The target is a DUF2786 domain-containing protein from Bacillales: MKLSESIKTKIQKLLTLAKDATDEESQTAMLHARRLMLKHNIQESELVSSHVNDKTVVNERVYRNKLIWWHRRLAQIIGRHFRCSYYRNTIDSYQAEIRFVGLEEDVQIAVMIYNFARASIHYHSKAFLLRPEIKRKWKRKHQFKNDYIEGYLAGLNRKFLEQNKSESLELIVVQDPLVIQYYNSLSLTSLDIPSPKKAGDDVAWRNGYNDGKKFESGREMIE

The starting design is a 64-residue minibinder: MKNSSLKIKHLPRRKSLAVFVSFEDKNGEQRFFYFLIKIEEGDDLEEVIELAKSIVEKKKRRYQ

Co-folded model of the target and the binder:
């Protein structure tokens, strides 16, 4: 028996234990399985060889606009937590697009979450600006908005981190090597996301953070 | 003014339904949630879809 096959069998047993155990026991088994997969460069797809391994890598447009800093920061967060890579593609001098690269079903989830979160940020940041204490600071209004949105993004990122720690392997953030290979083949130039001008207001940031953490997600059991 | 939205996507490789919900609560705030429902072997897909819809209505009632 090859060493890689013995290790794959051990990984599969740990993943089975993670599925059948309590939350703490599941997390321990999942972390151990993930550690072994990384150590031995073993992909999740190699562990389910007895099933039809029908993977499709897709590259989909999520959003097109005159993009601003948080459109891209949101895509980065969503991609990280849903096993996708994002990139920005310039269309012309006026418009750009955000695209997700990932396995088909991962991208379907990431696209939906991105659109819901983007709508939430737009709605709640506008409502925040209407508060009397912010309205009175007319010259710096957009700077307070940027404090709020950074808080929102941090809260959302925290929510996803907490959920991934408590969920099964289906939410693990490790990308399939086929996704990584496809993404690398695009030969993209690394571009930093611009830092927004901010007021530095702790209250605005905390309001955003609390709103970002309210983004509900989960797993429901069939009874 | 804010519309309610429900999308249910069958994810065969994940053996799951992905459910995405957007709606306006009683305070006028837009609420978003999503969840996955695992489809076990032997489950009837139509029954899982109806379960998803009932879960959505139960969750929405908490905000009405």
């Amino acid at each position: 028996m090859k060493l890689s096959e013995s290790i794959k069998t051990k990984i599969q047993k740990l993943l089975t234990l993670a599925k059948d155990a309590t939350d703490e026991e599941s997390q321990t088994a999942m972390l151990h399985a993930r550690r072994l997969m990384l150590k031995h460069n073993i992909q999740e797809s190699e562990l389910v060889s007895s099933h039809v391994n029908d993977k499709t890598v897709v590259n989909e447009r999520v959003y097109r606009n005159k993009l601003i800093w948080w459109h891209r920061r949101l895509a980065q967060i969503i991609g990280r937590h849903f096993r996708c890579s994002y990139y920005r593609n310039t269309i012309d001098s006026y418009q750009a697009e955000i695209r997700f690269v990932g396995l088909e079903e991962d991208v379907q989830i990431a696209v939906m979450i991105y659109n819901f979160a983007r709508a939430s940020i737009h709605y709640h940041s506008k409502a925040f600006l209407l508060r009397p204490e912010i309205k009175r600071k007319w010259k710096r209004k957009h700077q307070f908005k940027n404090d709020y949105i950074e808080g929102y993004l941090a809260g959302l990122n925290r929510k996803f981190l907490e959920q991934n720690k408590s969920e099964s392997l289906e939410l693990i953030v490790v990308q399939d090597p086929l996704v990584i290979q496809y993404y690398n083949s695009l030969s993209l130039t690394s571009l930093d996301i611009p830092s927004p001008k901010k007021a530095g207001d702790d209250v605005a940031w905390r309001n955003g953070y609390n709103d970002g953490k309210k983004f509900e997600s989960g797993r429901e059991m069939i009874e | 003014m804010k519309n309610s939205s429900l999308k249910i996507k069958h994810l065969p490789r994940r053996k799951s339904l992905a459910v995405f919900v957007s709606f306006e609560d009683k305070n006028g705030e837009q609420r978003f949630f999503y969840f996955l429902i695992k489809i076990e072997e032997g489950d009837d897909l139509e029954e899982v879809i109806e379960l998803a819809k009932s879960i959505v209505e139960k969750k929405k009632r908490r905000y009405q």

The site combines a largely hydrophobic helical face, including target I109, M112, I113, F116 and Y123, with an acidic patch at E105 and D106. Alongside runs a target loop, E216 to I222, whose backbone pairs with the binder's third strand. All structures and binding outcomes here come from a computer model's assessment of the interface, not from measurement. Swaps are always in the binder, and residues numbered above 64 always belong to the target.

## Mutant 1: position 13

The swap is R to G at position 13, in a loop. The arginine rests against target D54, K55 and E105 and hydrogen-bonds to the D54 backbone.

Predicted affinity falls, and the starting design remains the running best. Glycine keeps only a backbone hydrogen bond to E105. The lost side-chain contacts, or a floppier loop, probably account for the cost.

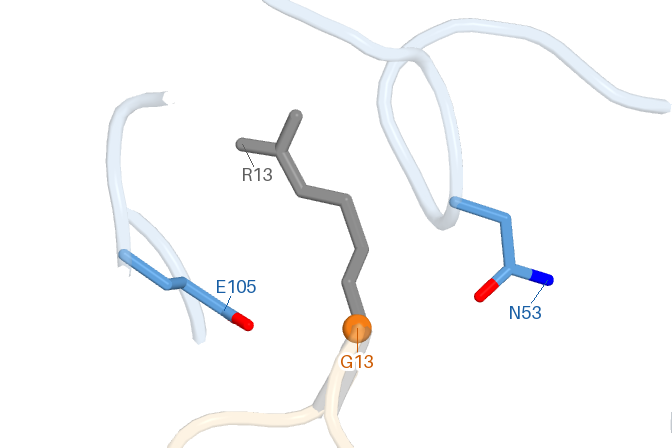
R to G at position 13 near target N53 and E105, with the old binder overlaid on the new pose (old side chain gray, new residue orange, target blue). Each close-up shows one of several predicted models, with close polar atoms joined by dashes; a bond that most other predictions lack is treated as absent in the text.

## Mutant 2: positions 11 and 33

This mutant pairs L to F at position 11 with F to I at position 33. L11, on the first strand, touches target E105 and I109; F33, on the third, touches E216.

Predicted affinity rises, and both swaps enter the running best. F11 also reaches Q108, I33 keeps the E216 contact, and binder Q30 and F32 gain interactions with Y123. The ring at 11 may cover the target helix more fully, although either swap could be responsible.

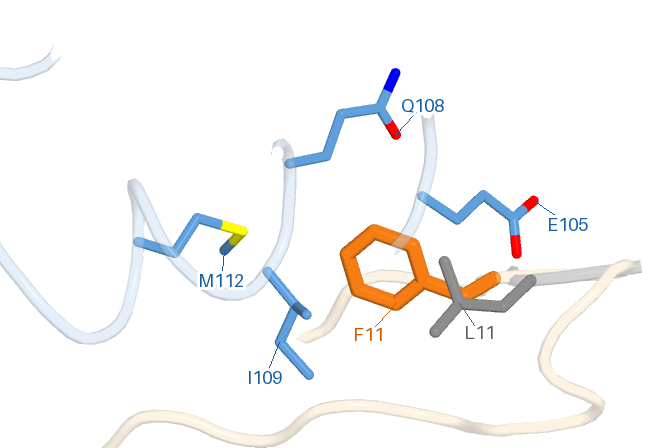
L to F at position 11, beside target E105, Q108, I109 and M112.

## Mutant 3: positions 11 and 51

The swaps are F to V at position 11 and L to V at position 51. F11 lies across target E105, Q108 and I109, while L51, on the binder's helix, meets I222.

The pair is predicted to impair binding and is dropped. V11 misses Q108, V51 only grazes I222, and binder R14 loses hold of E105. Valine may be too short at either position or both.

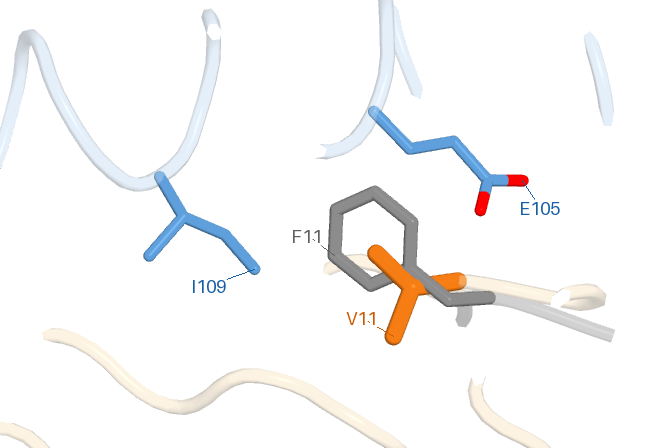
F to V at position 11 near target E105 and I109, with the old binder overlaid on the new pose.

## Mutant 4: positions 11 and 51

Here the swaps are F to Y at position 11 and L to F at position 51, again replacing the ring on the target helix and the leucine against I222.

Predicted affinity falls sharply, so neither is kept. Y11 retains the ring's partners and F51 adds M221, but binder Y34 loses F215 and binder L36 loses I109. Extra bulk may unsettle the third strand, though these changes hardly explain so large a drop.

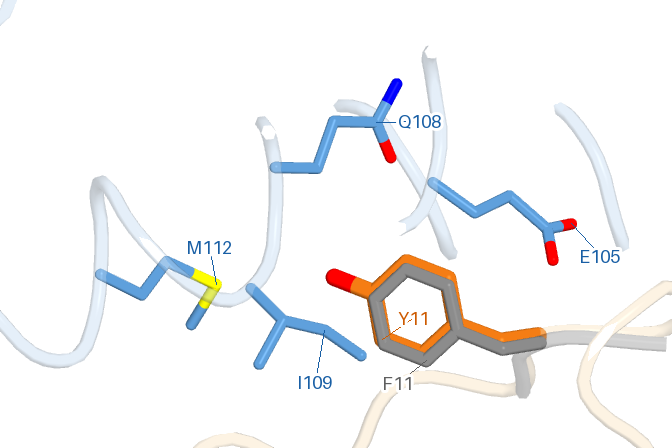
F to Y at position 11 near target E105, Q108, I109 and M112, with the old binder superimposed.

## Mutant 5: position 34

The swap is Y to F at position 34, on the third strand. The tyrosine sits among target I113, F116, F160, F215 and S217, its backbone paired with E216.

Predicted binding is improved, making this the running best. F34 keeps the backbone pairing and contacts F82, I113, F116 and S217, while binder R13 gains a salt bridge to E104. This mostly nonpolar pocket probably suits a ring with no hydroxyl, since burying a polar group costs its hydrogen bonds to water.

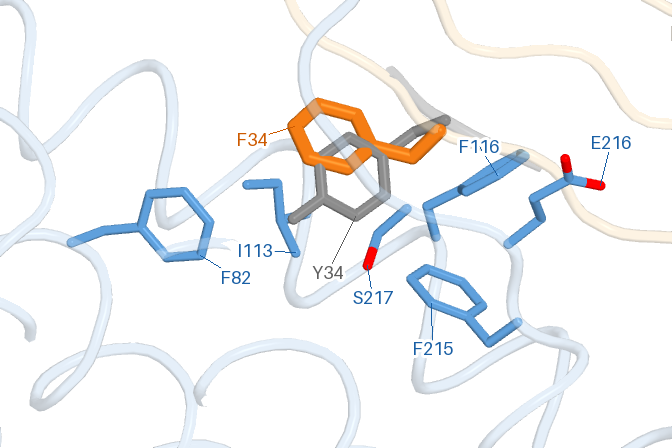
Y to F at position 34 among target F82, I113, F116 and F215, with the old binder superimposed.

## Mutant 6: position 35

The swap is F to V at position 35, where the ring leans on target E220.

The mutant ranks lower, so F35 stays. Valine merely brushes G218, the pose shifts, and binder L36 loses its backbone bond to E220. The ring may help seat the strand along the target loop.

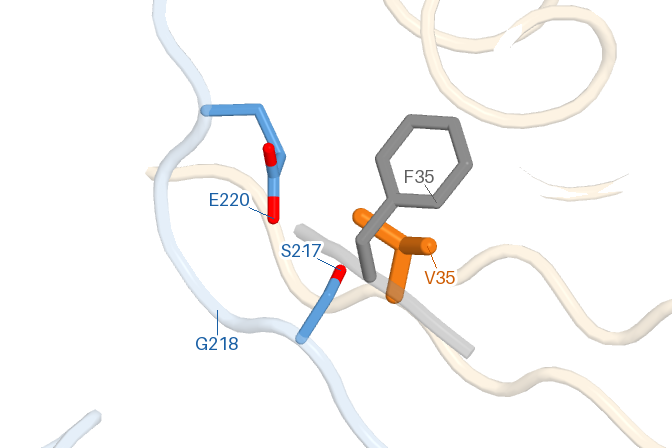
F to V at position 35, beside target S217, G218 and E220.

## Mutant 7: positions 11 and 33

F to L at position 11 and I to F at position 33 restore the starting residues there. F11 currently touches target E105, Q108, I109 and M112, and I33 touches E216.

Predicted binding is greatly reduced, and the running best stands. L11 misses M112, while F33 still meets E216. The binder moves, and its Q30 and F32 lose interactions with Y123. This supports F11 and I33 as a pair without separating their contributions.

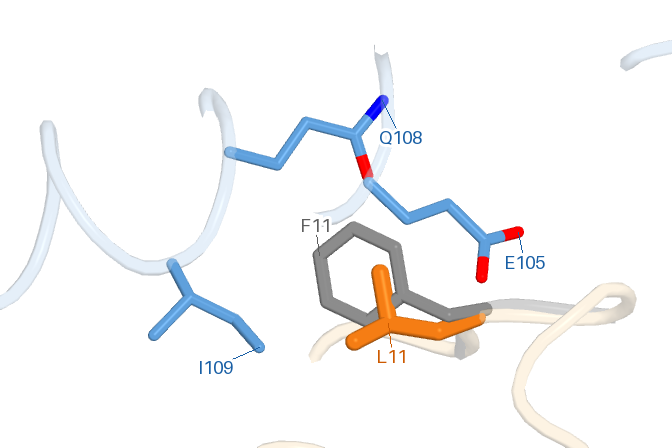
F to L at position 11 near target E105, Q108 and I109, with the old binder superimposed.

## Mutant 8: positions 30 and 45

The swaps are Q to R at position 30 and L to I at position 45. Q30, on the third strand, lies against target Y123 and hydrogen-bonds through its backbone to Y123 and H124. L45, in the helix, has no lasting target contact.

The pair is computed to be favorable and joins the running best. R30 keeps the same contacts, and I45 stays off the interface. The pose shifts, however: binder E29 reaches H124, and binder F34 trades its backbone bond with E216 for one with F215. The benefit may come from this reseating, which cannot be assigned to either swap.

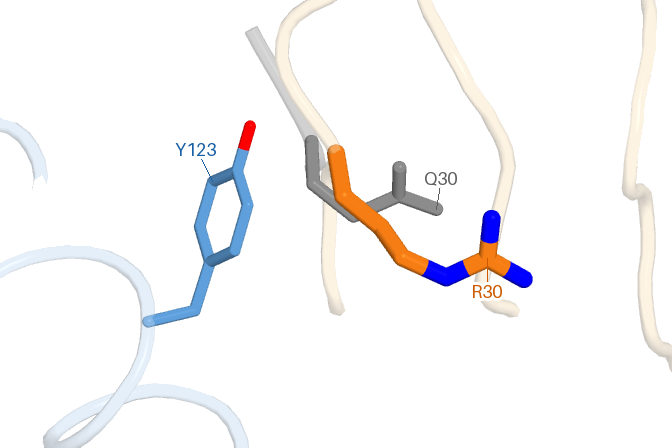
Q to R at position 30, beside target Y123.

## Mutant 9: positions 33 and 34

This mutant combines I to L at position 33 with F to Y at position 34. I33 now only skims the target, whereas F34 nestles against F82, I113, F116, F215 and E216.

Predicted affinity falls, and both swaps are discarded. L33 touches E216, and Y34 loses F82. The result agrees with the earlier preference for phenylalanine, though leucine may contribute.

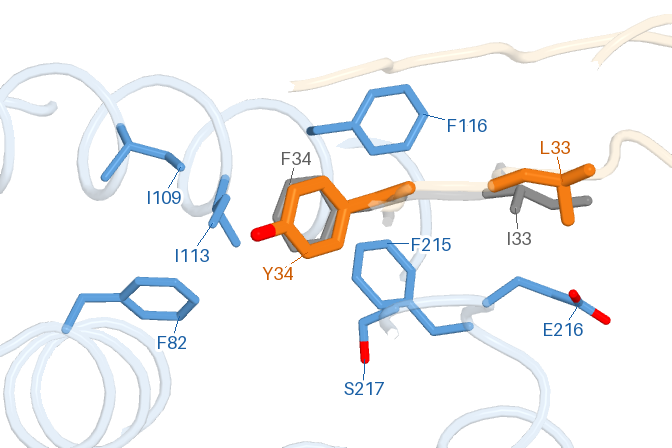
F to Y at position 34 and I to L at position 33, near target F82, I113, F116, F215 and E216.

## Mutant 10: positions 34 and 59

The swaps are F to Q at position 34 and K to R at position 59. F34 fills the nonpolar pocket; K59, on the helix, hydrogen-bonds to target S217 and forms a salt bridge with E220.

This mutant ranks far lower and is set aside. Q34 loses F82, while R59 gives up S217 and bridges to both E216 and E220. A polar amide in the pocket is the likelier cause, but its effect is not isolated.

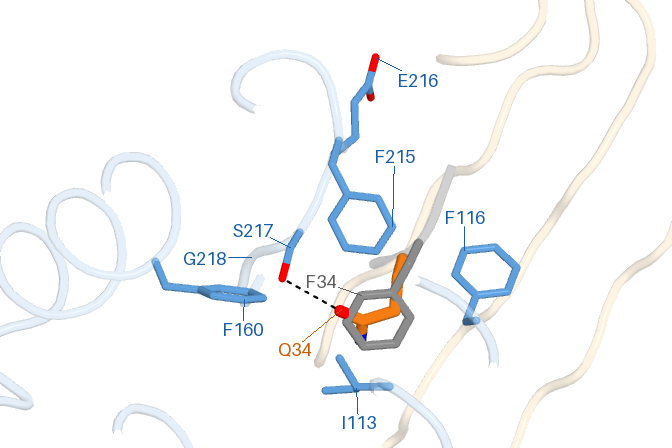
F to Q at position 34, among target I113, F116, F160 and F215.

## Mutant 11: positions 20 and 36

F to S at position 20 accompanies L to F at position 36. F20, on the second strand, covers target M112, I113 and F116; L36, on the third, touches I109.

Predicted binding is reduced, so neither carries forward. F36 adds F82, R219 and backbone bonds to the target loop, but S20 retains only F116. Uncovering the hydrophobic helix may outweigh those gains.

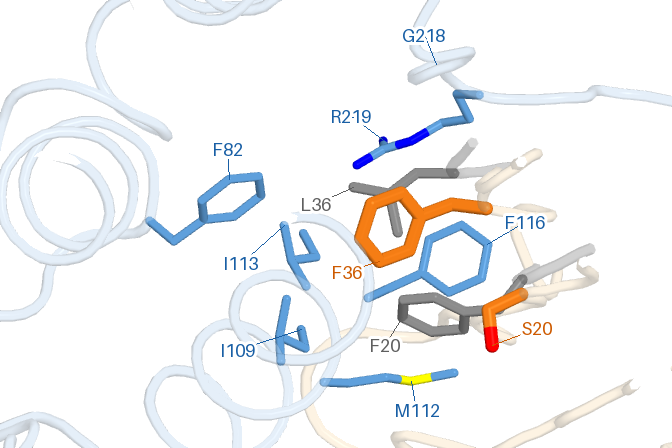
L to F at position 36 and F to S at position 20, near target F82, I109, M112, I113, F116 and R219.

## Mutant 12: positions 32 and 62

The swaps are F to Y at position 32 and R to Y at position 62. F32, on the third strand, contacts target F116, A119, S120, Y123, H124 and F215. R62, on the helix, forms a salt bridge with E220.

The combination is computed to be unfavorable and is dropped. Y32 loses H124 and F215, and Y62 finds no stable partner. A poorly accommodated hydroxyl, the missing charge, or both could be at fault.

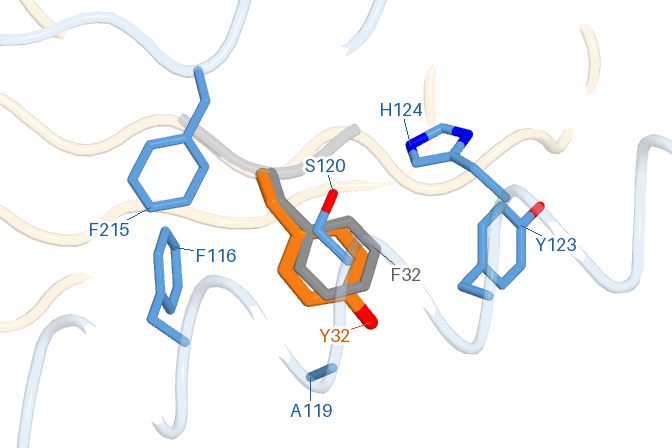
F to Y at position 32, among target F116, A119, S120, Y123, H124 and F215.

## Mutant 13: positions 11 and 32

This mutant has F to N at position 11 and F to L at position 32. The old rings sit well apart on the target helix, around I109 and Y123 respectively.

Predicted affinity falls steeply, leaving the running best unchanged. The model cannot place this mutant reliably, so its contacts are unknown. Losing both aromatic anchors is a plausible cause.

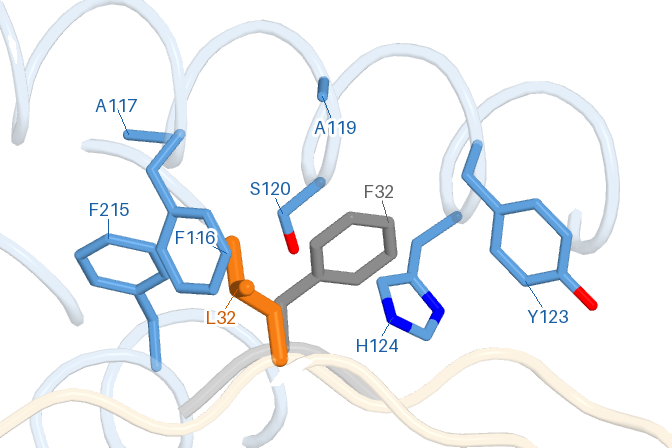
F to L at position 32, overlaid on the earlier design's pose near target F116, S120, Y123 and F215.

## Mutant 14: position 35

The swap is F to M at position 35, whose ring now makes only glancing contact with target E216 and G218.

It is predicted to impair binding, so F35 remains. M35 grazes G218, and neighboring binder F34 switches backbone partner from F215 to E216. As with valine, the ring's absence may alter how the strand sits.

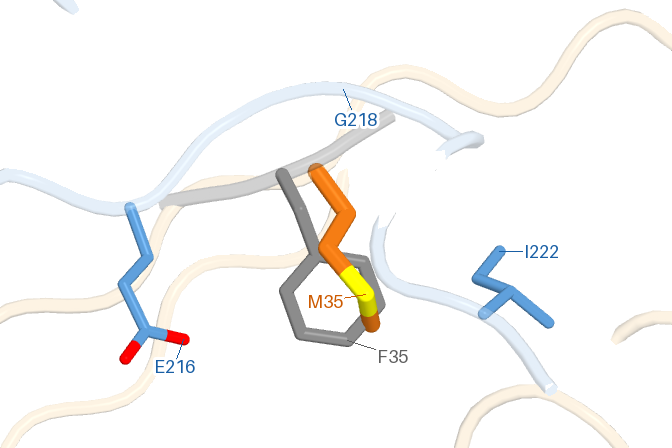
F to M at position 35, near target E216, G218 and I222.

## Mutant 15: position 33

The swap is I to S at position 33. The isoleucine lightly brushes target F116, K214, F215 and S217.

The mutant ranks much lower and is not kept. S33 skims F116, and binder K59 loses its hydrogen bond to S217. These contacts explain little of the drop; isoleucine, which favors strands, may support the binder's own structure.

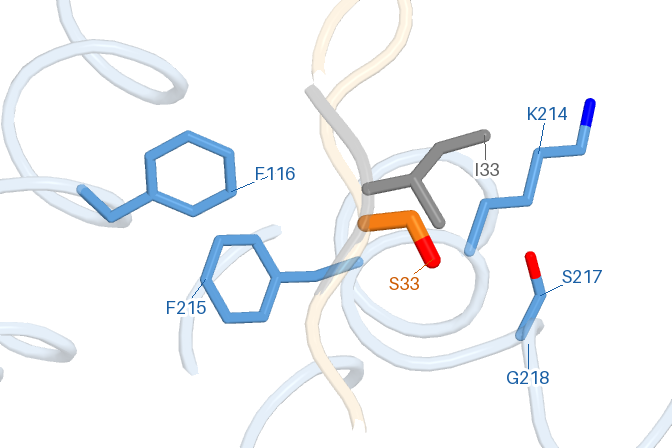
I to S at position 33, near target F116, K214, F215, S217 and G218.

## The resulting design

Mutant 8 is the overall best, with predicted binding far better than the start. It carries F11, R30, I33, F34 and I45: MKNSSLKIKHFPRRKSLAVFVSFEDKNGERRFIFFLIKIEEGDDIEEVIELAKSIVEKKKRRYQ

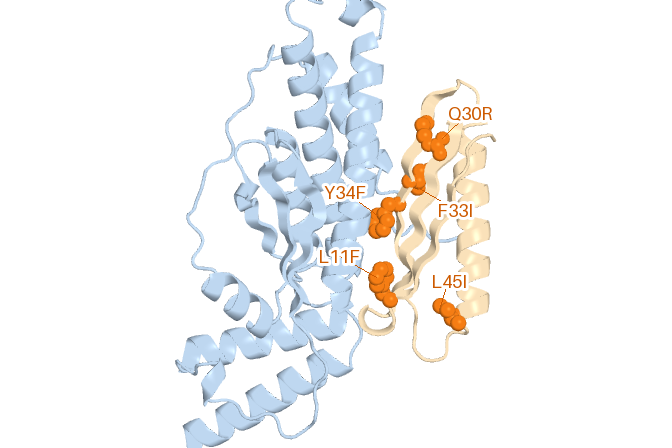
The final complex, with the target pale blue, the binder pale orange and side chains that differ from the start as orange spheres.

The predictions favor a binder that lays phenylalanines at 11, 20, 32 and 34 along the target helix while pairing its third strand with the target's backbone around F215 to S217. The clearest preference is for phenylalanine over tyrosine at 34; evidence for the other three rings comes from paired swaps. Binder I33 and F35 are also favored, despite little direct contact.

Around this core, the predictions favor keeping binder R13 beside target E105. The best design also sets binder R14 against D106, and binder K59 and R62 against E220, though these charges are not tested alone. The modelled results argue against polar side chains at 33 or 34, shrinking the aromatic residues, and treating a residue as expendable because it scarcely meets the target.